Side-chain replacements in a minibinder against a DUF4252 protein

The target was a DUF4252 domain-containing protein from Flavobacteriaceae, or possibly one domain of it: MKLLTKISVTMMLIAGMISCDSGTSLQEYYVQSQERSDFLSLDIPASILKIEEVELSPEQREAYESVHKLNILAYKTNPDNTVDFEAEKSKVYDILSGTDYQELMRINANGNSGVVKYIGSDDAVDEVIIFGSNDTLGFALVRVLGDDMKPANMMKLMEVVQKGNINGEGLGQLKNFFDKN

The starting binder, 70 residues long, had this sequence: SPPSAKKLLLALVILVIALIYKLFFGDPSPLPEKAFDKLFANDDGDPEEIFEEFLDDLEAERKKKEKKKQ

The site was a largely hydrophobic surface formed by target strands, including Leu104, Met105, Ile107, Val116 and Ile130, and target helices, including Met155, Met158, Leu171 and Leu174. The binder laid its first helix across both, while its second helix touched Met155 and its third lay along Met105 to Asn110. Residue numbers above 100 always belong to the target, and all replacements were made in the binder.

All structures and binding effects described here were computed, and none was measured in an experiment. Each design was built on the current lead, initially the starting sequence, and compared with it.

L15G/F40V left predicted affinity about level. Gly15 gave up most of the leucine's contact with target Met158, while Val40 still rested on Met155 as the phenylalanine had. Binder Pro32 and Phe36 picked up contacts with Gln162 and Glu159, which may have offset the loss. The current lead was unchanged.

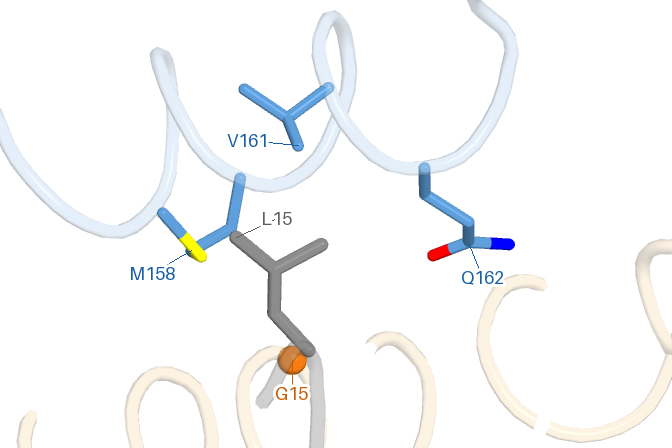
L15G beside target Met158, Val161 and Gln162, with the old side chain gray, the new one orange and target residues blue. Each close-up shows one of several predicted models, with close polar atoms joined by dashes; the discussion ignores those that don't recur across predictions.

L8E/E48F/F51A gave a large predicted loss, and no reliable bound structure emerged. Binder Leu8 had only grazed Pro151, Ala152 and Met155, whereas Glu48 had lain against Met105, and Phe51 against Met105 and Ile107. Removing the ring at 51 or adding charge near a nonpolar patch could have been costly, but the effects could not be separated.

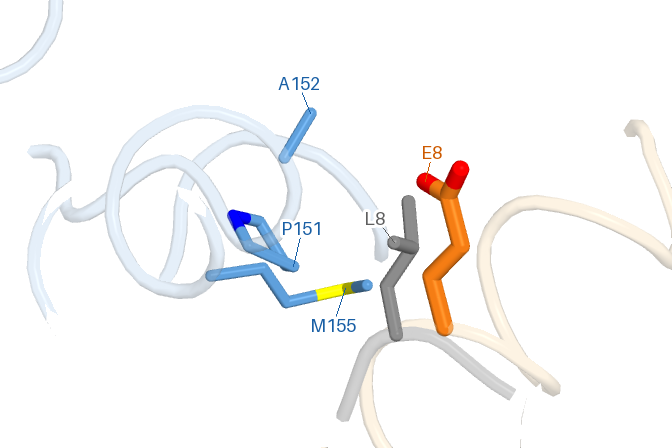
L8E with target Pro151, Ala152 and Met155.

With V13F/L15F, predicted affinity fell sharply and the binder had no dependable placement. Its Val13 had sat against the strand residues Val116 and Ile130, and its Leu15 against Met158. Both replacements added bulk, so crowding at one or both positions was a plausible cause.

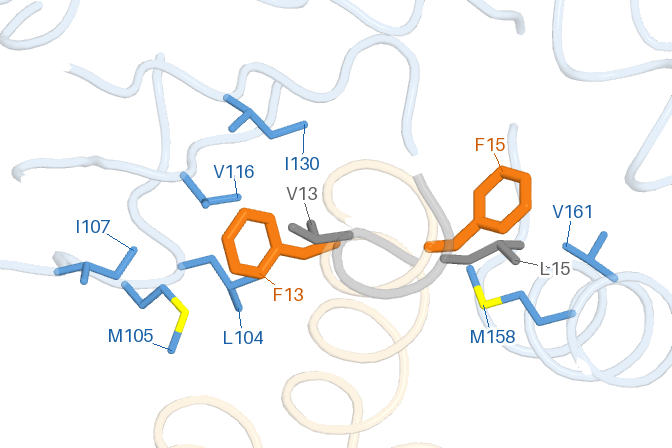
V13F and L15F among target Leu104, Met105, Ile107, Val116, Ile130, Met158 and Val161.

E66L made no appreciable difference to predicted binding and was not kept. Neither glutamate nor leucine at this position, late in the binder's third helix, made lasting contact with the target, so the added hydrophobic surface had no partner there.

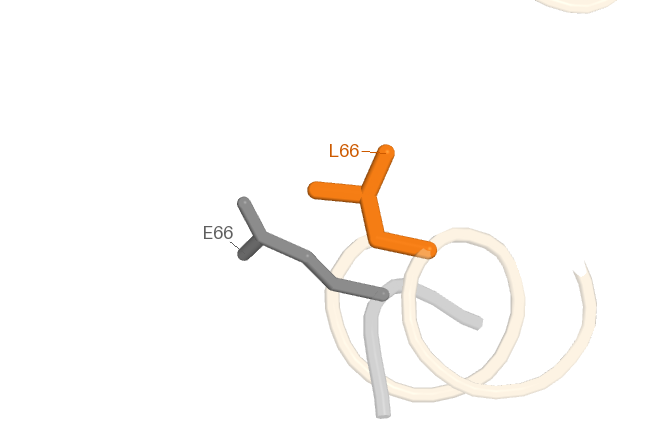
E66L, with no target residue near enough to be drawn.

F51G produced a poorer predicted binder. The phenylalanine had covered target Met105 and Ile107, while glycine barely reached Met105. In the first helix, Leu10 also lost Leu104 and Val16 lost Val144. The ring probably helped seat the binder as a whole, although glycine's weak preference for helices may also have mattered.

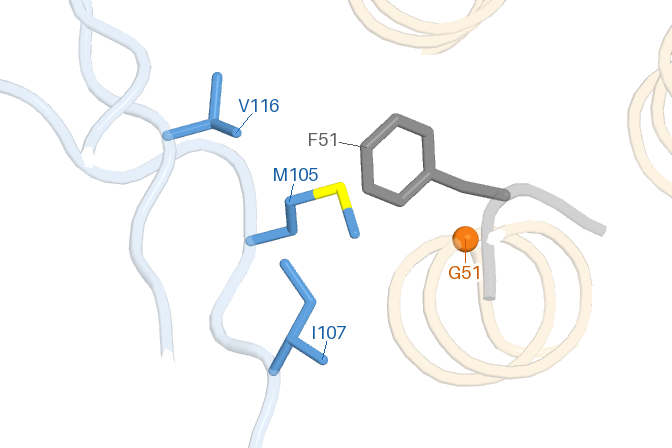
F51G next to target Met105, Ile107 and Val116.

After L15Y, predicted affinity was essentially the same, and the current lead stood. Tyrosine lay against target Met158 just as leucine had. Position 15 thus appeared to have room for an aromatic ring, which pointed to position 13 as the likelier source of trouble in V13F/L15F.

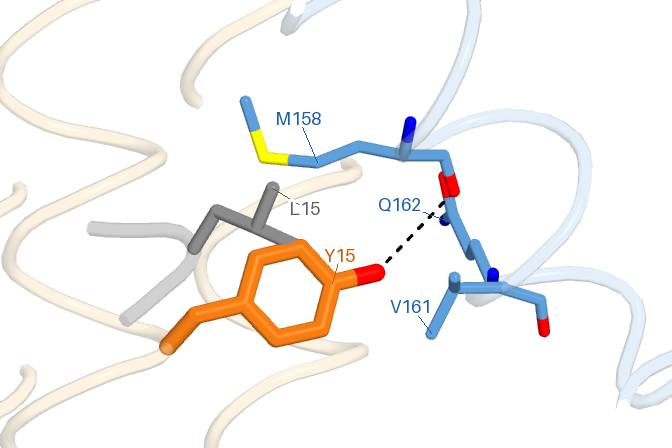
L15Y with target Met158, Val161 and Gln162.

V13T/D56G was expected to hurt binding. Threonine kept the valine's contacts with target Val116 and Ile130, but brought a hydroxyl group into nonpolar surroundings. Gly56 lost the hydrogen bond that the aspartate had made to target Asn110. Either change could have accounted for the decline.

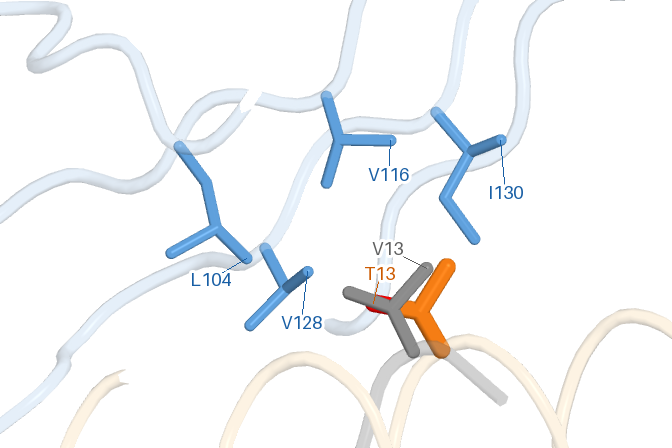
V13T among target Leu104, Val116, Val128 and Ile130.

For K6W/L8Y/L55W the predicted loss was large, with no trustworthy model of the complex. Binder Lys6 had rested on Leu104, Leu55 on Ile107, and Leu8 lightly on the helical patch around Pro151. The large rings may not have fitted, though no single one could be blamed.

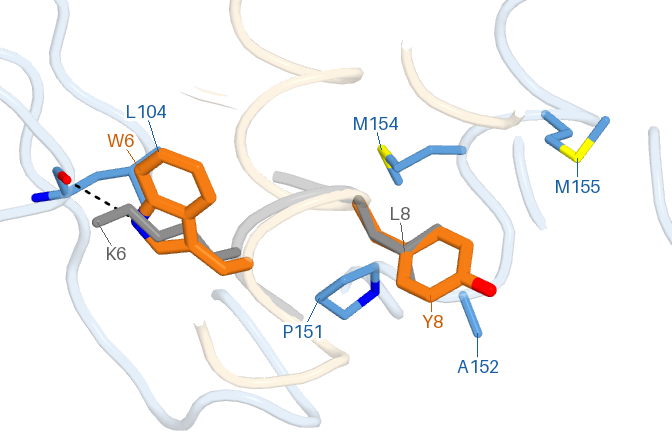
L8Y and K6W near target Leu104, Pro151, Ala152, Met154 and Met155.

K6L alone lowered predicted affinity steeply and again left the binding mode unresolved. The lysine's contact with target Leu104 did not explain this, since leucine should suit such a neighbor. Perhaps the long, flexible chain or its charged tip was needed. The result suggested that losing Lys6 had also contributed in the preceding design.

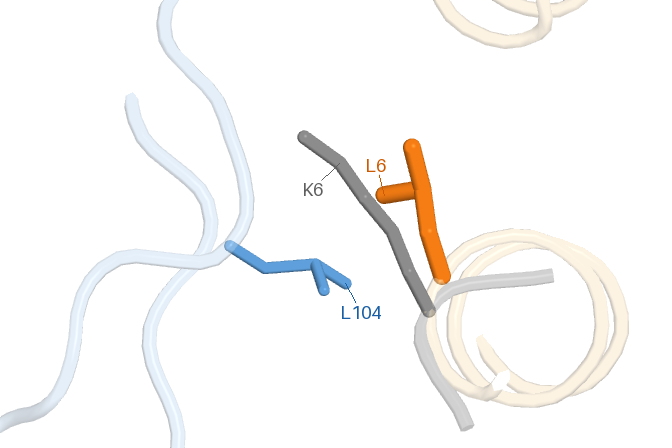
K6L beside target Leu104.

P32V/E52S came out as a predicted loss. Binder Pro32 had brushed Gln162, and valine settled on Met158 instead. Ser52 lost the glutamate's light contact with the target stretch from Met105 to Asn108. In the first helix, Val16 gained target Leu70 and Lys22 gained Ile166, but Leu10, Ala11 and Val13 lost Leu104, Met155 and Val116, respectively. That helix may have shifted to a less favorable position.

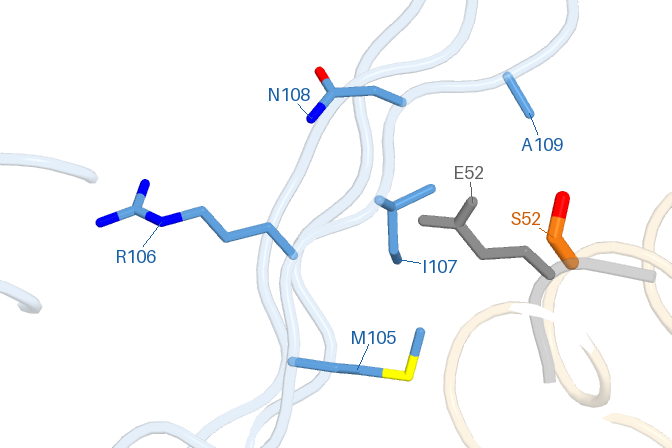
E52S alongside target Met105, Arg106, Ile107, Asn108 and Ala109.

L10P/L12P/L55E made a far poorer predicted binder, for which no convincing complex was found. Binder Leu10 had contacted Leu104 and Met105, Leu12 had contacted Met154, and Leu55 had contacted Ile107. Proline lacks the backbone NH that a helix needs, so the first helix was probably disrupted, while Glu55 put charge at a formerly nonpolar contact.

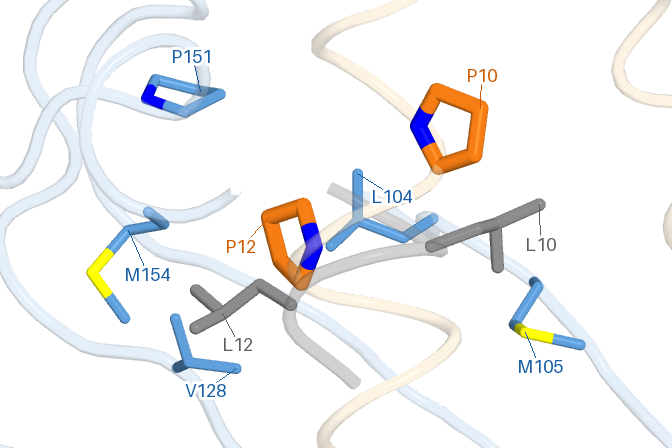
L12P and L10P with target Leu104, Met105, Val128, Pro151 and Met154.

L10V/L23I was expected neither to help nor to hurt, and was not carried forward. Val10 kept target Met105 but no longer reached Leu104, and Ile23 took over the leucine's contact with Leu171. Binder Leu55 also lost Ile107. A full-length leucine therefore seemed unnecessary at position 10.

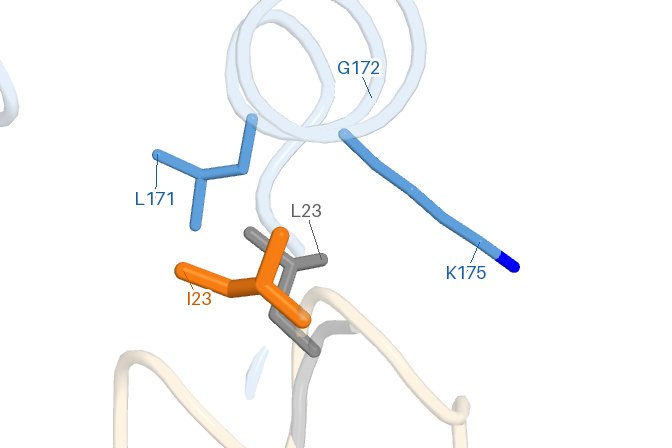
L23I near target Leu171, Gly172 and Lys175.

With L15F/F24M, predicted affinity rose, and this design became the current lead. Phe15 kept target Met158 and extended to Val161. Met24 kept the phenylalanine's contact with Leu174 and added Lys175, perhaps because a flexible chain could follow that helix more closely. The credit could not be divided, particularly as a tyrosine ring at 15 had brought no benefit alone. Tolerance of Phe15 did strengthen the case against Phe13.

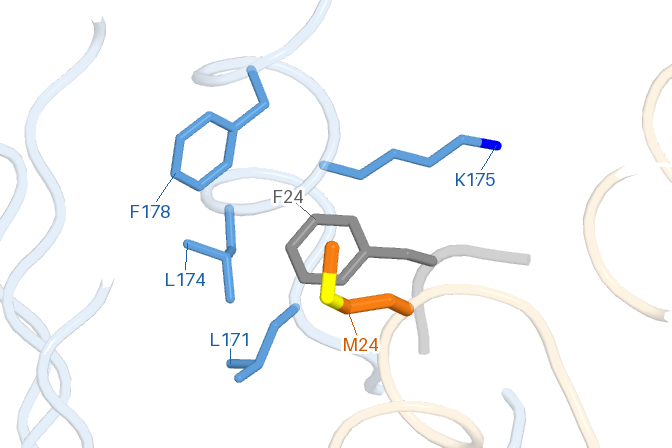
F24M with target Leu171, Leu174, Lys175 and Phe178.

E48D had little effect on predicted affinity, so Glu48 stayed. The shorter aspartate kept the negative charge but only skimmed target Met105, against which the glutamate had packed. That contact apparently contributed little in this setting.

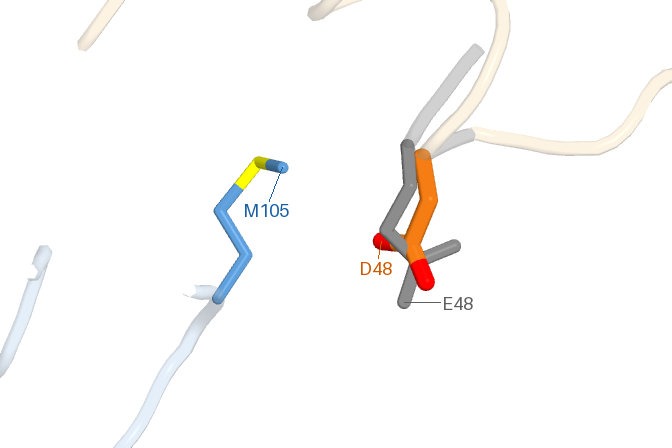
E48D beside target Met105.

K6W/F25D/F51H brought a severe predicted loss and no well-defined complex. In the current lead, Lys6 lightly touched target Leu104, Phe25 lay against Lys175, and Phe51 covered Met105 and Ile107. Earlier single replacements at 6 and 51 had each been unfavorable, so the fall could not be assigned to Asp25, or to any one change.

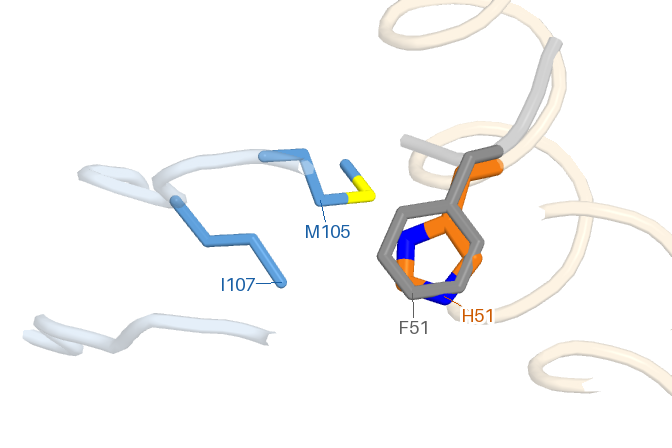
F51H next to target Met105 and Ile107.

A11Y/F25Q was expected to weaken binding greatly. Tyr11 contacted target Met155 as alanine had, while Gln25 retained little of the phenylalanine's contact with Lys175. Binder Lys6, Leu9 and Leu12 gained Asp122, Val125 and Met155, respectively, but Val16 lost Ile130 and Leu55 lost Ile107. The bulky tyrosine may have displaced the binder from the strands, or the ring at 25 may have been needed.

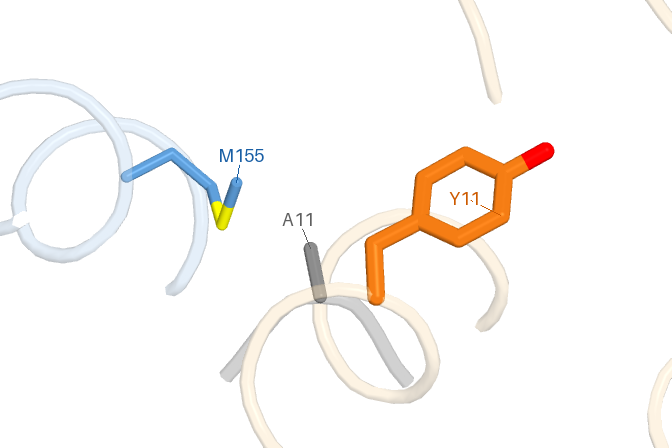
A11Y against target Met155.

F36H/E52N/E59Q yielded a predicted gain and became the current lead. Glu52 had barely reached target Arg106, whereas asparagine hydrogen-bonded to the backbone of Arg106 and Asn108 and packed against Ile107 and Asn108. An amide can both donate and accept hydrogen bonds, which suits exposed strand backbone. Gln59 bonded to Asn112, where glutamate had made no lasting contact, and His36 merely traded a glancing contact with Gln162 for one with Met155.

Elsewhere, binder Lys22 bonded to the Gln162 backbone, Met24 gained Leu171, and Phe15 exchanged Val161 for Met155. Phe40 left Met155, and Lys69 no longer sat near the like-charged Lys175. The new amides offered the most direct explanation, though neither was tested alone.

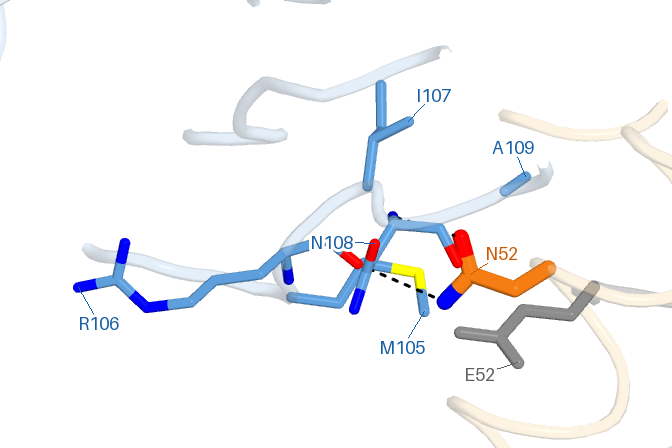
E52N alongside target Met105, Arg106, Ile107, Asn108 and Ala109.

L10A gave a better predicted binder and was adopted. Alanine still touched target Met105, as leucine had. Binder Val13 now reached Met105 too, and Glu48 packed against Arg106 and hydrogen-bonded to its backbone. The smaller side chain probably let its neighbors settle closer to the strand. Alanine also favors helices more than valine and far more than proline, consistent with the earlier designs at this position.

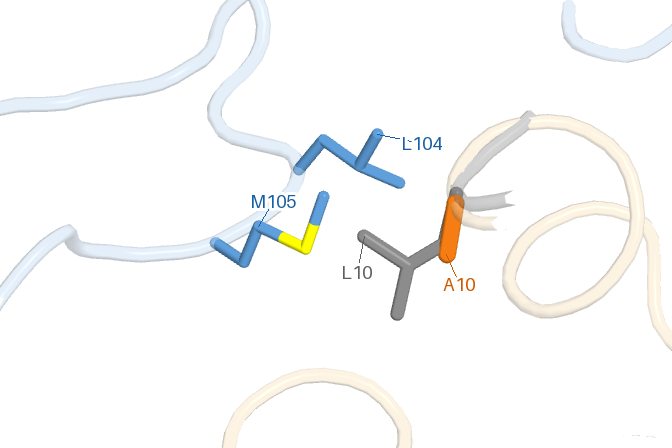
L10A with target Leu104 and Met105.

This design, carrying L10A/L15F/F24M/F36H/E52N/E59Q, was the best overall, with a confidently modelled interface and a large predicted gain over the start. Its sequence was: SPPSAKKLLAALVIFVIALIYKLMFGDPSPLPEKAHDKLFANDDGDPEEIFNEFLDDLQAERKKKEKKKQ

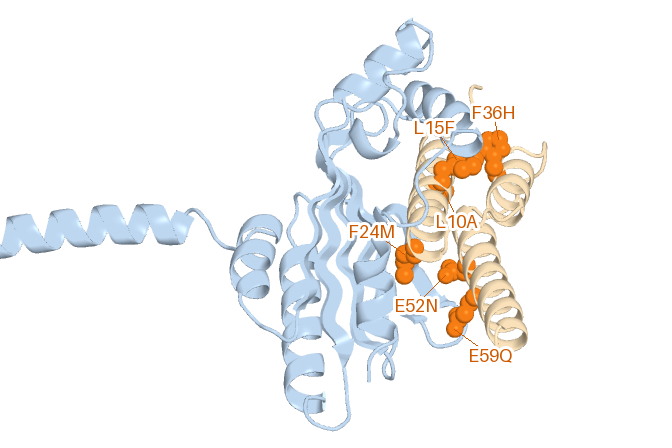
The final complex, with the target pale blue, the binder pale orange and side chains that differ from the start as orange spheres.

Against this target, the predictions favored a nonpolar first helix with closely matched side-chain sizes. On the strand side, that meant alanine at binder position 10 against Met105, valine at 13 against Met105, Val116 and Ile130, and aliphatic residues at 9, 16 and 20. Toward the target helices, the best design had Ala11 on Met155, Phe15 on Met155, Met158 and Gln162, and Leu23, Met24 and Phe25 around Leu171, Leu174 and Lys175. Position 15 appeared permissive, whereas Lys6 was best retained.

In the third helix, the predictions favored Phe51 and Leu55 over the Ile107 patch, with hydrogen-bonding side chains around them: Glu48, Asn52 and Asp56 for the target backbone between Arg106 and Asn110, and Gln59 for Asn112. Binder Lys69 was again close to Lys175 in the final model, a possible remaining repulsion. The clearest things to avoid were replacing Lys6 and removing the ring at 51. Combined replacements also argued, less directly, against bulk at 11 or 13, polar residues at 13 or 25, and proline within the first helix.